# Side Chains Against a Winged Helix-Turn-Helix Regulator

## The problem the site poses

The target is a winged helix-turn-helix transcriptional regulator from an Acidimicrobiia bacterium, a member of a family of DNA-binding proteins. The binder is a small helical protein of 93 residues.

Target sequence: MDHLDEALRGISDPIRRRILTLLRDKELAAGAIAEEFEVTRPAISHHLRVLRESGLVAERRNGQNRMYSANREGIEVLKEWFHSFFPIDDHVDRESGT

Starting binder sequence: SLNISPELKDKIIMAMLDTIMELLDKYKKELKKAKNEKEKLKVLKKIEKDFRKLALKVIMEEYGDEISVEEARKLVDKVVNGGLIKFLKELLQ

Structure prediction before any mutation:
């Protein structure tokens, strides 16, 4: 499972997990992301590169800026893996009375 | 019986996975020091105990306007009772 292994490596760092949370519903330039953390701009750029290489973040050019967003396909790999262990919605409330 | 939107469920699943990864980081040194399965299980039980509280805290802090504490507790309990220790063992192999 090379895609899963890459995705797990991508979330193995607390800063990268926080970046993914920040990007869940929005697209931001690296500078805006760096403003949310007490780390250097080169450190944020490194984390974004790892996340992109892990398939968890997409990069898009918008004029002079590179914009970053959560990559739905990579996030789905993680969600499907978690759900395969814990099928939370489908089976626990299957009582005969409903 | 949980009545939450698919979108909220996905966000909560990711929050719980993030919580698991943070706890694995927290106990990384203890896990490396464990010499046998009994010592490893002790550490995993610490992670399980922390997960029950921390996951609920994170979910309510981020999504408390969208989910009740009872609904969130049910989701967390499903993960803990559904074999969180077994999941952690698989992840660490």
């Amino acid at each position: 499972m090379d895609h899963l292994d890459e995705a797990l490596r991508g979330i193995s760092d607390p800063i990268r997990r926080r970046i993914l949370t920040l990007l869940r519903d929005k697209e931001l330039a690296a500078g805006a992301i760096a403003e949310e953390f007490e780390v250097t701009r080169p450190a944020i750029s490194h984390h974004l590169r790892v996340l992109r290489e892990s398939g968890l973040v997409a990069e898009r050019r918008n004029g002079q800026n590179r914009m970053y967003s959560a990559n739905r396909e990579g996030i789905e790999v993680l969600k499907e893996w978690f759900h395969s262990f814990f099928p939370i919605d489908d089976h626990v409330d299957r009582e005969s009375g409903t | 019986s949980l009545n939450i939107s698919p979108e909220l469920k996905d966000k909560i699943i990711m929050a719980m996975l993030d919580t698991i990864m943070e706890l694995l980081d927290k106990y990384k040194k203890e896990l490396k020091k464990a010499k046998n399965e009994k010592e490893k299980l002790k550490v995993l039980k610490k992670i399980e105990k922390d997960f029950r509280k921390l996951a609920l805290k994170v979910i309510m802090e981020e999504y408390g306007d969208e989910i009740s504490v009872e609904e969130a507790r049910k989701l967390v309990d499903k993960v803990v009772n559904g074999g969180l220790i077994k999941f952690l063992k698989e992840l660490l192999q």

The site mixes two kinds of chemistry. Target helices offer greasy and aromatic side chains, among them I11, L20, L78, W81, F82 and F85. Around them sit charged groups: R17, R24, K79, and a tail carrying D89, D93, R94 and E95. A binder must bury the first kind without leaving the second kind unanswered.

Structures and outcomes alike are computer predictions; nothing here was measured in a laboratory. Each variant is compared with the template, the best design so far, which at first is the starting binder.

## E22->R with E62->D

Binder E22, on helix 1, only grazes target R17. Binder E62, on helix 2, forms a salt bridge with target R24. One swap reverses a charge near an arginine; the other keeps the charge on a shorter side chain. How does the pair fare?

Result: the variant is level with the template by the score, so the template stays. The model gives no reliable placement for this variant, so its new contacts can't be read. The tie can't be divided between the two swaps.

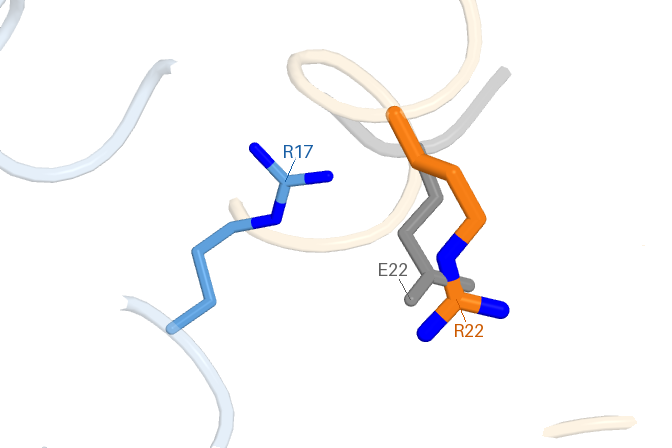
Close-up of E22->R near target R17, with the old side chain gray, the new one orange and the target's residue blue. Here and below, any dashes link polar atoms that lie close in one sampled model; the discussion ignores those that don't recur across predictions.

## K78->D

Binder K78, on helix 3, lies against target I88 in the tail. Aspartate is shorter and carries the opposite charge. Does the binder need the lysine here?

Result: the swap is predicted to be tolerated, with no real change, and the template stays. D78 only grazes F86 and I88. The loss of packing has no visible price, which suggests that the lysine contributes little.

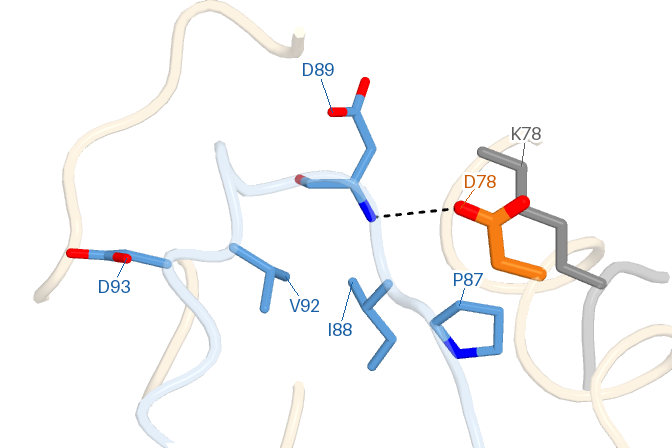
Close-up of K78->D, with target residues P87, I88, D89, V92 and D93.

## K78->M

The same lysine, still against target I88, now becomes methionine, which is similar in length but uncharged and greasier. Is a greasy partner for an isoleucine worth more?

Result: neither ahead nor behind in the prediction; the template is kept. M78 still packs on I88, while binder K11 loses its packing on target R24. That loss may offset any gain from a greasier side chain, though the contacts don't settle it.

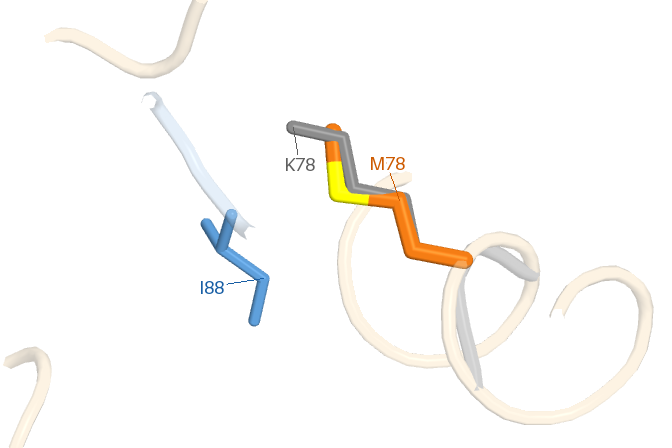
Close-up of K78->M beside target I88, with the old binder laid onto the new pose.

## K9->Y

Binder K9, on helix 1, packs on target D89 and forms a salt bridge with it. Tyrosine gives up that charge pair for a large aromatic ring. Is the trade a good one?

Result: the variant comes out ahead in the prediction and becomes the template. Y9 packs on target I88 and H91 instead. A likely reason is that a broad ring covers more of the tail than a single charge pair does.

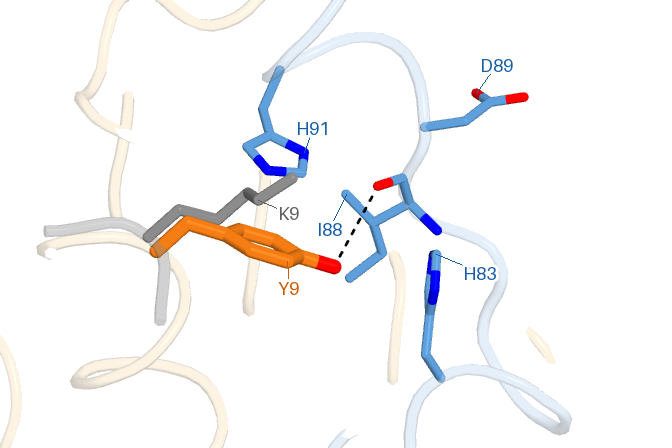
Close-up of K9->Y, with target residues H83, I88, D89 and H91.

## P6->K with E22->D and K78->H

Three binder positions change together. P6, on helix 1, has no steady contact with the target. E22 now packs on target R17 and forms a salt bridge with it. K78 packs on target I88. What do a new positive charge, a shorter acid and a histidine do as a set?

Result: this variant is superior by the score, and all three swaps join the template. K6 grazes E76, D93 and G97; D22 keeps the salt bridge with R17; H78 hydrogen-bonds to the backbone of F86 and P87 and packs on F86 and I88. The histidine gains the most contacts, but the improvement belongs to the trio, since no variant separates them.

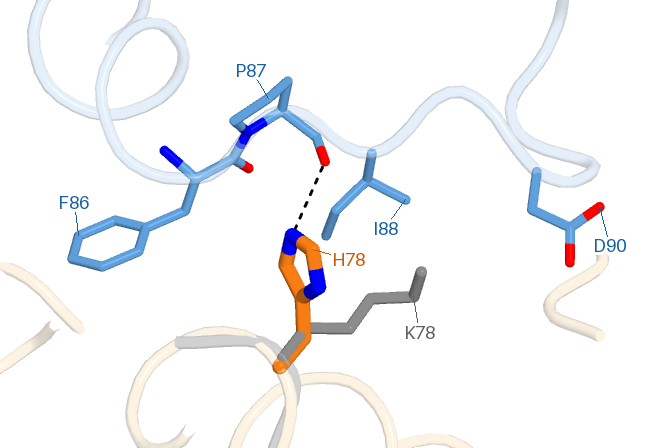
Close-up of K78->H, with target residues F86, P87, I88 and D90.

## I13->V with H78->W

Binder I13, on helix 1, packs on target K79 and F82. H78 makes the contacts just described with F86, P87 and I88. Valine trims the first side chain; tryptophan greatly enlarges the second. Does the interface notice?

Result: the two designs are predicted to bind about equally well, and the template stays. V13 keeps F82 but loses K79. W78 hydrogen-bonds to the backbone of P87 and packs on H91. Since valine is still greasy, it plausibly remains at ease beside F82.

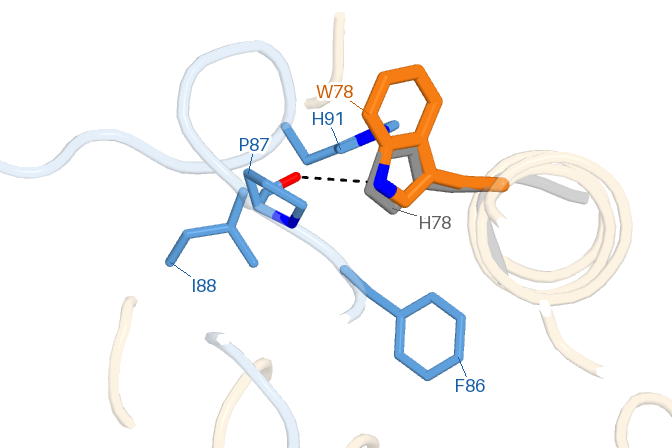
Close-up of H78->W, with target residues F86, P87, I88 and H91.

## L2->I with E62->Q

Binder L2, in a short strand at the start of the chain, grazes target I88, H91 and V92. Binder E62 again holds a salt bridge with target R24. Isoleucine only reshapes the first side chain, but glutamine removes the charge from the second. Is losing that charge costly?

Result: the variant is predicted to bind better than the template, and both swaps are carried forward. I2 lightly touches H91, V92 and D93, and Q62 merely grazes R24. On paper the contacts look weaker, so they don't explain the gain; they do suggest that the E62 charge pair is dispensable in this setting.

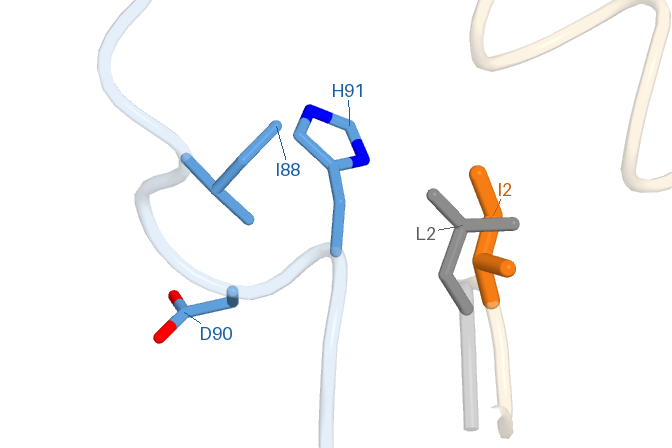
Close-up of L2->I, with target residues I88, D90 and H91.

## I2->L with K6->P and H78->S

Two of these swaps restore starting residues. Binder I2 lightly touches target H91, V92 and D93; K6 makes a backbone-to-backbone hydrogen bond with target R94; H78 bonds and packs around F86, P87 and I88. Serine is small and polar. What happens when all three change?

Result: the variant falls behind in the prediction, and the template stays. L2 and P6 have no steady target contact, S78 only grazes F86, and Y9 loses its packing on V92. Proline is poorly suited to backbone hydrogen bonding and serine is too short to reach far, so both may contribute, but the shares are unknown.

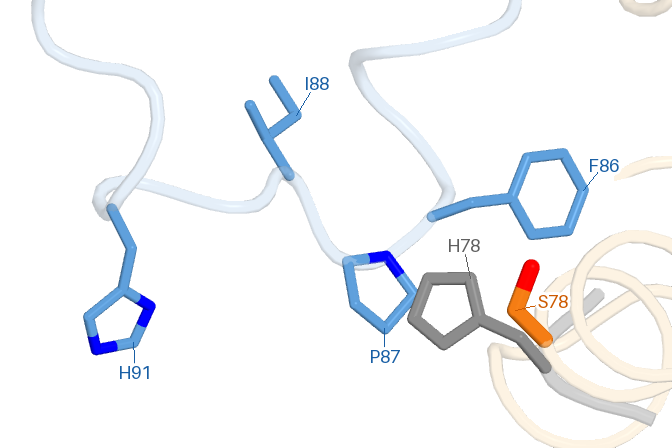
Close-up of H78->S, with target residues F86, P87, I88 and H91.

## L17->W with Y63->E and G83->W

Binder L17, on helix 1, packs on target I11, L78 and F82. Y63, on helix 2, hydrogen-bonds to target R24. G83, in a loop, grazes F86. The variant adds two large rings and one negative charge. Can the interface absorb them?

Result: the combination is predicted to be severely damaging, and the template stays. The model doesn't place the variant reliably, so no new contacts can be named. Crowding by the two tryptophans is a plausible reason, but the set leaves the culprit open.

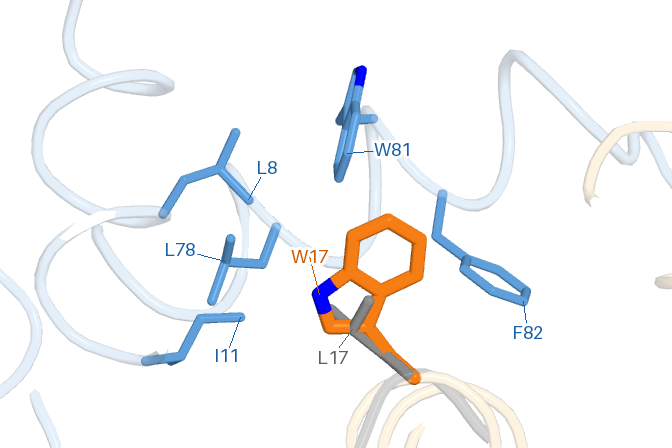
Close-up of L17->W, the variant laid onto the earlier design's pose, with target residues L8, I11, L78, W81 and F82.

## N3->S with E7->R and L17->M

Binder N3, in the first strand, grazes target H91, D93 and R94. E7, on helix 1, has no steady contact. L17 still packs on I11, L78 and F82. Methionine is greasy too, but more flexible. Is it an adequate stand-in alongside the other two swaps?

Result: inferior by the score; the template is unchanged. S3 grazes only R94, R7 still has no steady contact, and M17 keeps I11 and F82 but loses L78. Thinner greasy packing may be part of the answer, though the three effects can't be separated.

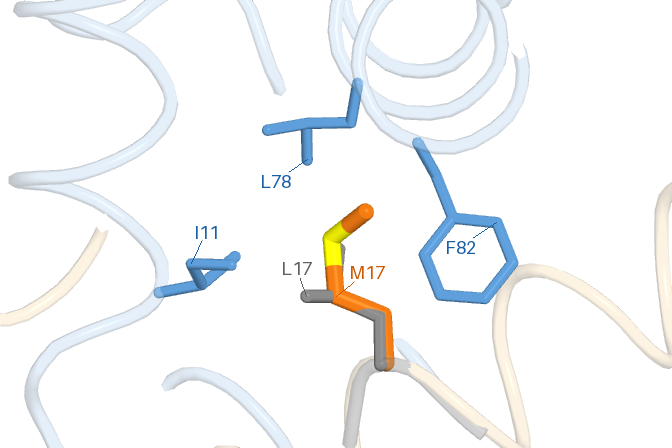
Close-up of L17->M, with target residues I11, L78 and F82.

## S1->V with D25->K

Binder S1, at the chain's start, grazes target D90 and H91. Binder D25, on helix 1, forms a salt bridge with target R17. Lysine reverses that charge. How much does it matter?

Result: the pair is predicted to be much worse than the template, which stays. V1 grazes only H91, and K25 packs on P14. Elsewhere, L91 gains packing on L8, while H78 loses its hydrogen bond to the backbone of F86. Placing a positive charge near R17 is a likely cause, but S1->V changes at the same time.

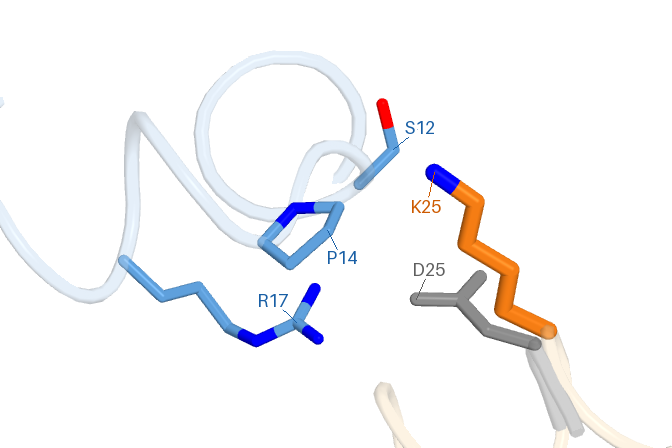
Close-up of D25->K, with target residues S12, P14 and R17.

## I13->K with E90->D and L91->F

Binder I13 packs on target K79 and F82. On helix 4, E90 packs on target F85 and L91 on W81. The swaps put a charge in a greasy spot, shorten an acid and enlarge a greasy side chain. Does the template survive them?

Result: far behind in the prediction, so the template stands. The pose is too uncertain to supply new contacts. A lysine facing K79 and F82 would meet a like charge and a greasy ring, a plausible fault, but one that isn't isolated here.

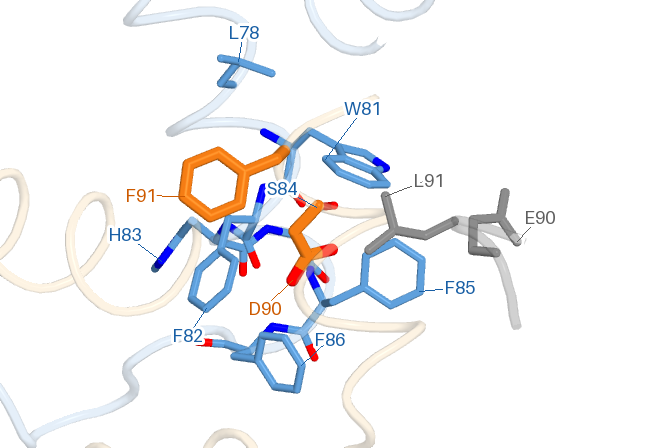
Close-up of L91->F and E90->D, the variant laid onto the earlier design's pose, with target residues L78, W81, F82, H83, S84, F85 and F86.

## M14->Y

Binder M14, near the middle of helix 1's target-facing side, packs on target I75, L78 and K79. Tyrosine is bulkier, rigid and partly polar. Would a ring do better here, as a single swap?

Result: the variant is predicted to bind worse, and the template is kept. Y14 packs on L20 and gives up all three former partners; H78 also loses its hydrogen bond to the backbone of F86. The ring's size probably prevents it from filling the methionine's place.

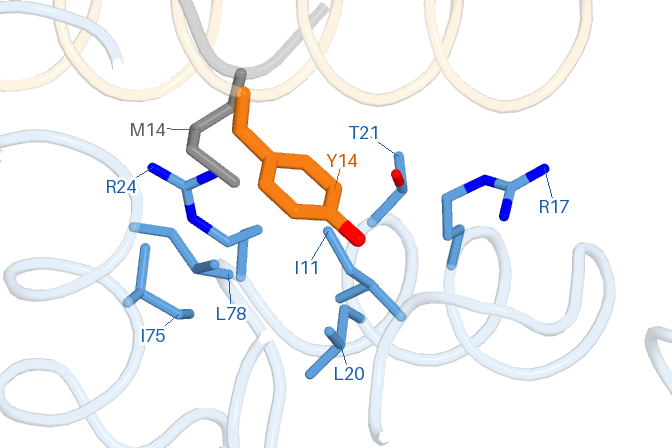
Close-up of M14->Y, with target residues I11, R17, L20, T21, R24, I75 and L78.

## I2->V with N3->V and E7->Q

Binder I2 lightly touches target H91, V92 and D93, and N3 grazes H91, D93 and R94. E7 has no steady contact. Valine shortens the first, makes the second greasy, and glutamine removes the third's charge. Do such light contacts matter?

Result: the trio is predicted to be damaging, and the template remains. V2 grazes H91 and D93, V3 grazes D93 and S96, and Q7 grazes D25. A greasy valine beside charged tail residues may be a poor match, but these faint contacts don't really explain the drop.

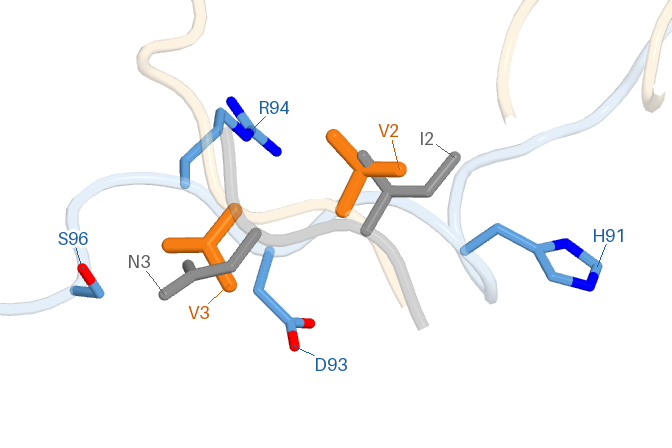
Close-up of I2->V and N3->V, with target residues H91, D93, R94 and S96.

## L17->F

Binder L17 returns, packing on target I11, L78 and F82. This time phenylalanine replaces it alone, offering a ring to a site rich in rings. Is that an upgrade?

Result: it comes out behind in the prediction; leucine stays in the template. F17 keeps all three partners and adds W81, while I13 loses its packing on K79. More partners don't mean a better score here. The ring may simply be too large for the space, but the contacts don't prove it.

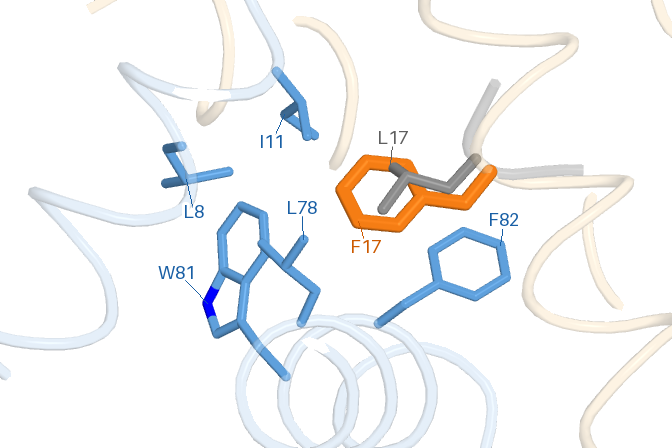
Close-up of L17->F, with target residues L8, I11, L78, W81 and F82.

## D18->F

Binder D18, on helix 1, packs on target R17 and forms a salt bridge with it. Binder D22 and D25 also pair with that arginine. Phenylalanine abandons one charge for a greasy ring. Loss or gain?

Result: the swap is predicted to be strongly advantageous, and F18 enters the template. It packs on I11, R17 and L20, while K86 loses its packing on F85. The likely reason is that the ring covers greasy surface while two acids still answer R17.

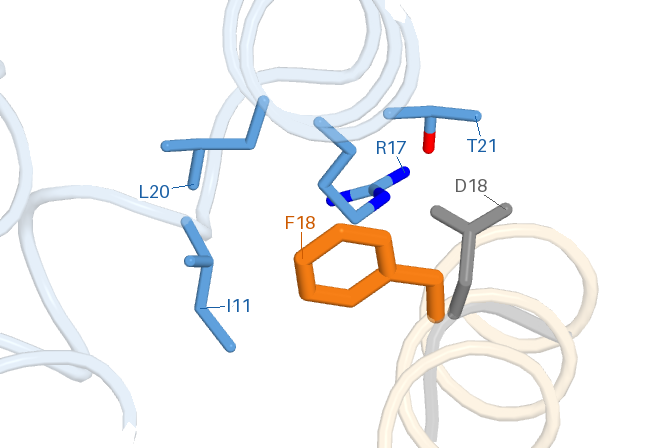
Close-up of D18->F, with target residues I11, R17, L20 and T21.

## Y63->F with F87->I

Binder Y63 hydrogen-bonds to target R24. Binder F87, on helix 4, packs on target W81, F82, F85 and F86. One swap removes a hydroxyl, the other a whole ring. Can the binder afford both?

Result: the variant is superior by the score and becomes the template. F63 packs on R24, and I87 keeps F82 and F85. Around R24, K11 gains packing and Q62 a hydrogen bond; K86 packs on F85 again. Y9 and H78 lose I88, and I13 loses K79. The added contacts at R24 may outweigh these losses, but the swaps are untested separately.

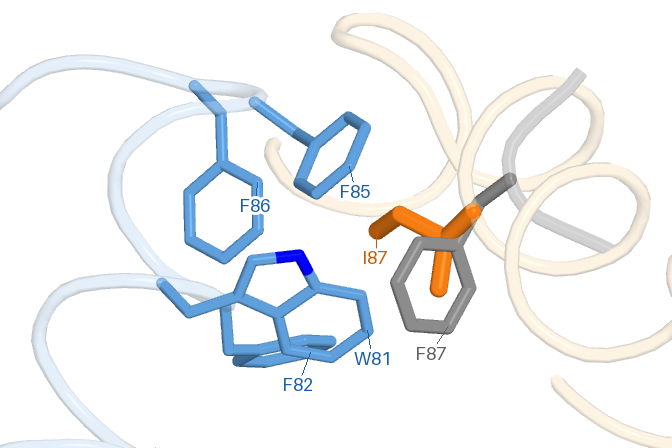
Close-up of F87->I, with target residues W81, F82, F85 and F86.

## The best design

The last template is the best overall, and is predicted to bind far better than the starting binder. It carries L2->I, P6->K, K9->Y, D18->F, E22->D, E62->Q, Y63->F, K78->H and F87->I.

Final binder sequence: SINISKELYDKIIMAMLFTIMDLLDKYKKELKKAKNEKEKLKVLKKIEKDFRKLALKVIMEQFGDEISVEEARKLVDHVVNGGLIKILKELLQ

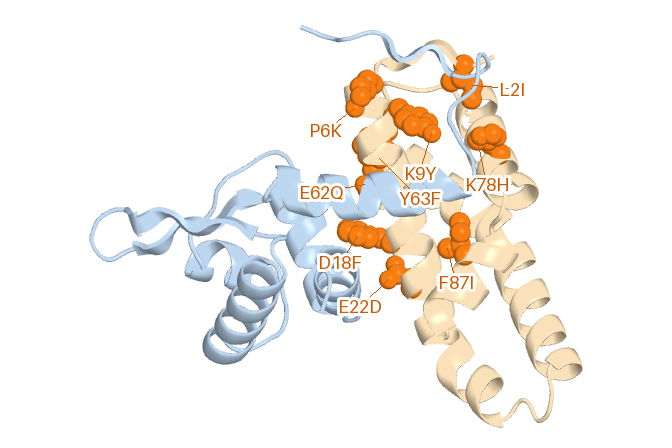
The whole final complex, target pale blue and binder pale orange, with the side chains that differ from the start as orange spheres.

## What this target wants from a binder

The predictions favor a greasy face on helix 1. Leucine at 17 is best kept: phenylalanine alone does worse, and methionine and tryptophan appear only in losing sets. Methionine at 14 outperforms tyrosine. Position 13 seems to need a greasy side chain; valine is tolerated in a pair, while lysine occurs in a badly failing trio.

Aromatic rings pay at particular places, not everywhere. The clearest gains are tyrosine at 9, against the tail, and phenylalanine at 18, over I11, R17 and L20. Both replace a salt bridge, so a charge pair isn't always the best use of a position.

R17 still seems to want acids nearby. Aspartates at 22 and 25 serve it in the final model, and reversing the charge at 25 accompanies a large loss. Near R24, uncharged glutamine at 62 and phenylalanine at 63 belong to winning pairs, though neither is proven alone.

Position 78 is forgiving: lysine, aspartate and methionine score alike, and histidine's benefit is unisolated. On helix 4, isoleucine at 87 is acceptable alongside F63, while L91 and E90 are safest left alone. At the chain's start, isoleucine at 2 and lysine at 6 are favored only as parts of sets. Above all, avoid judging a swap by its number of partners: the ring at 17 gains one and still falls behind.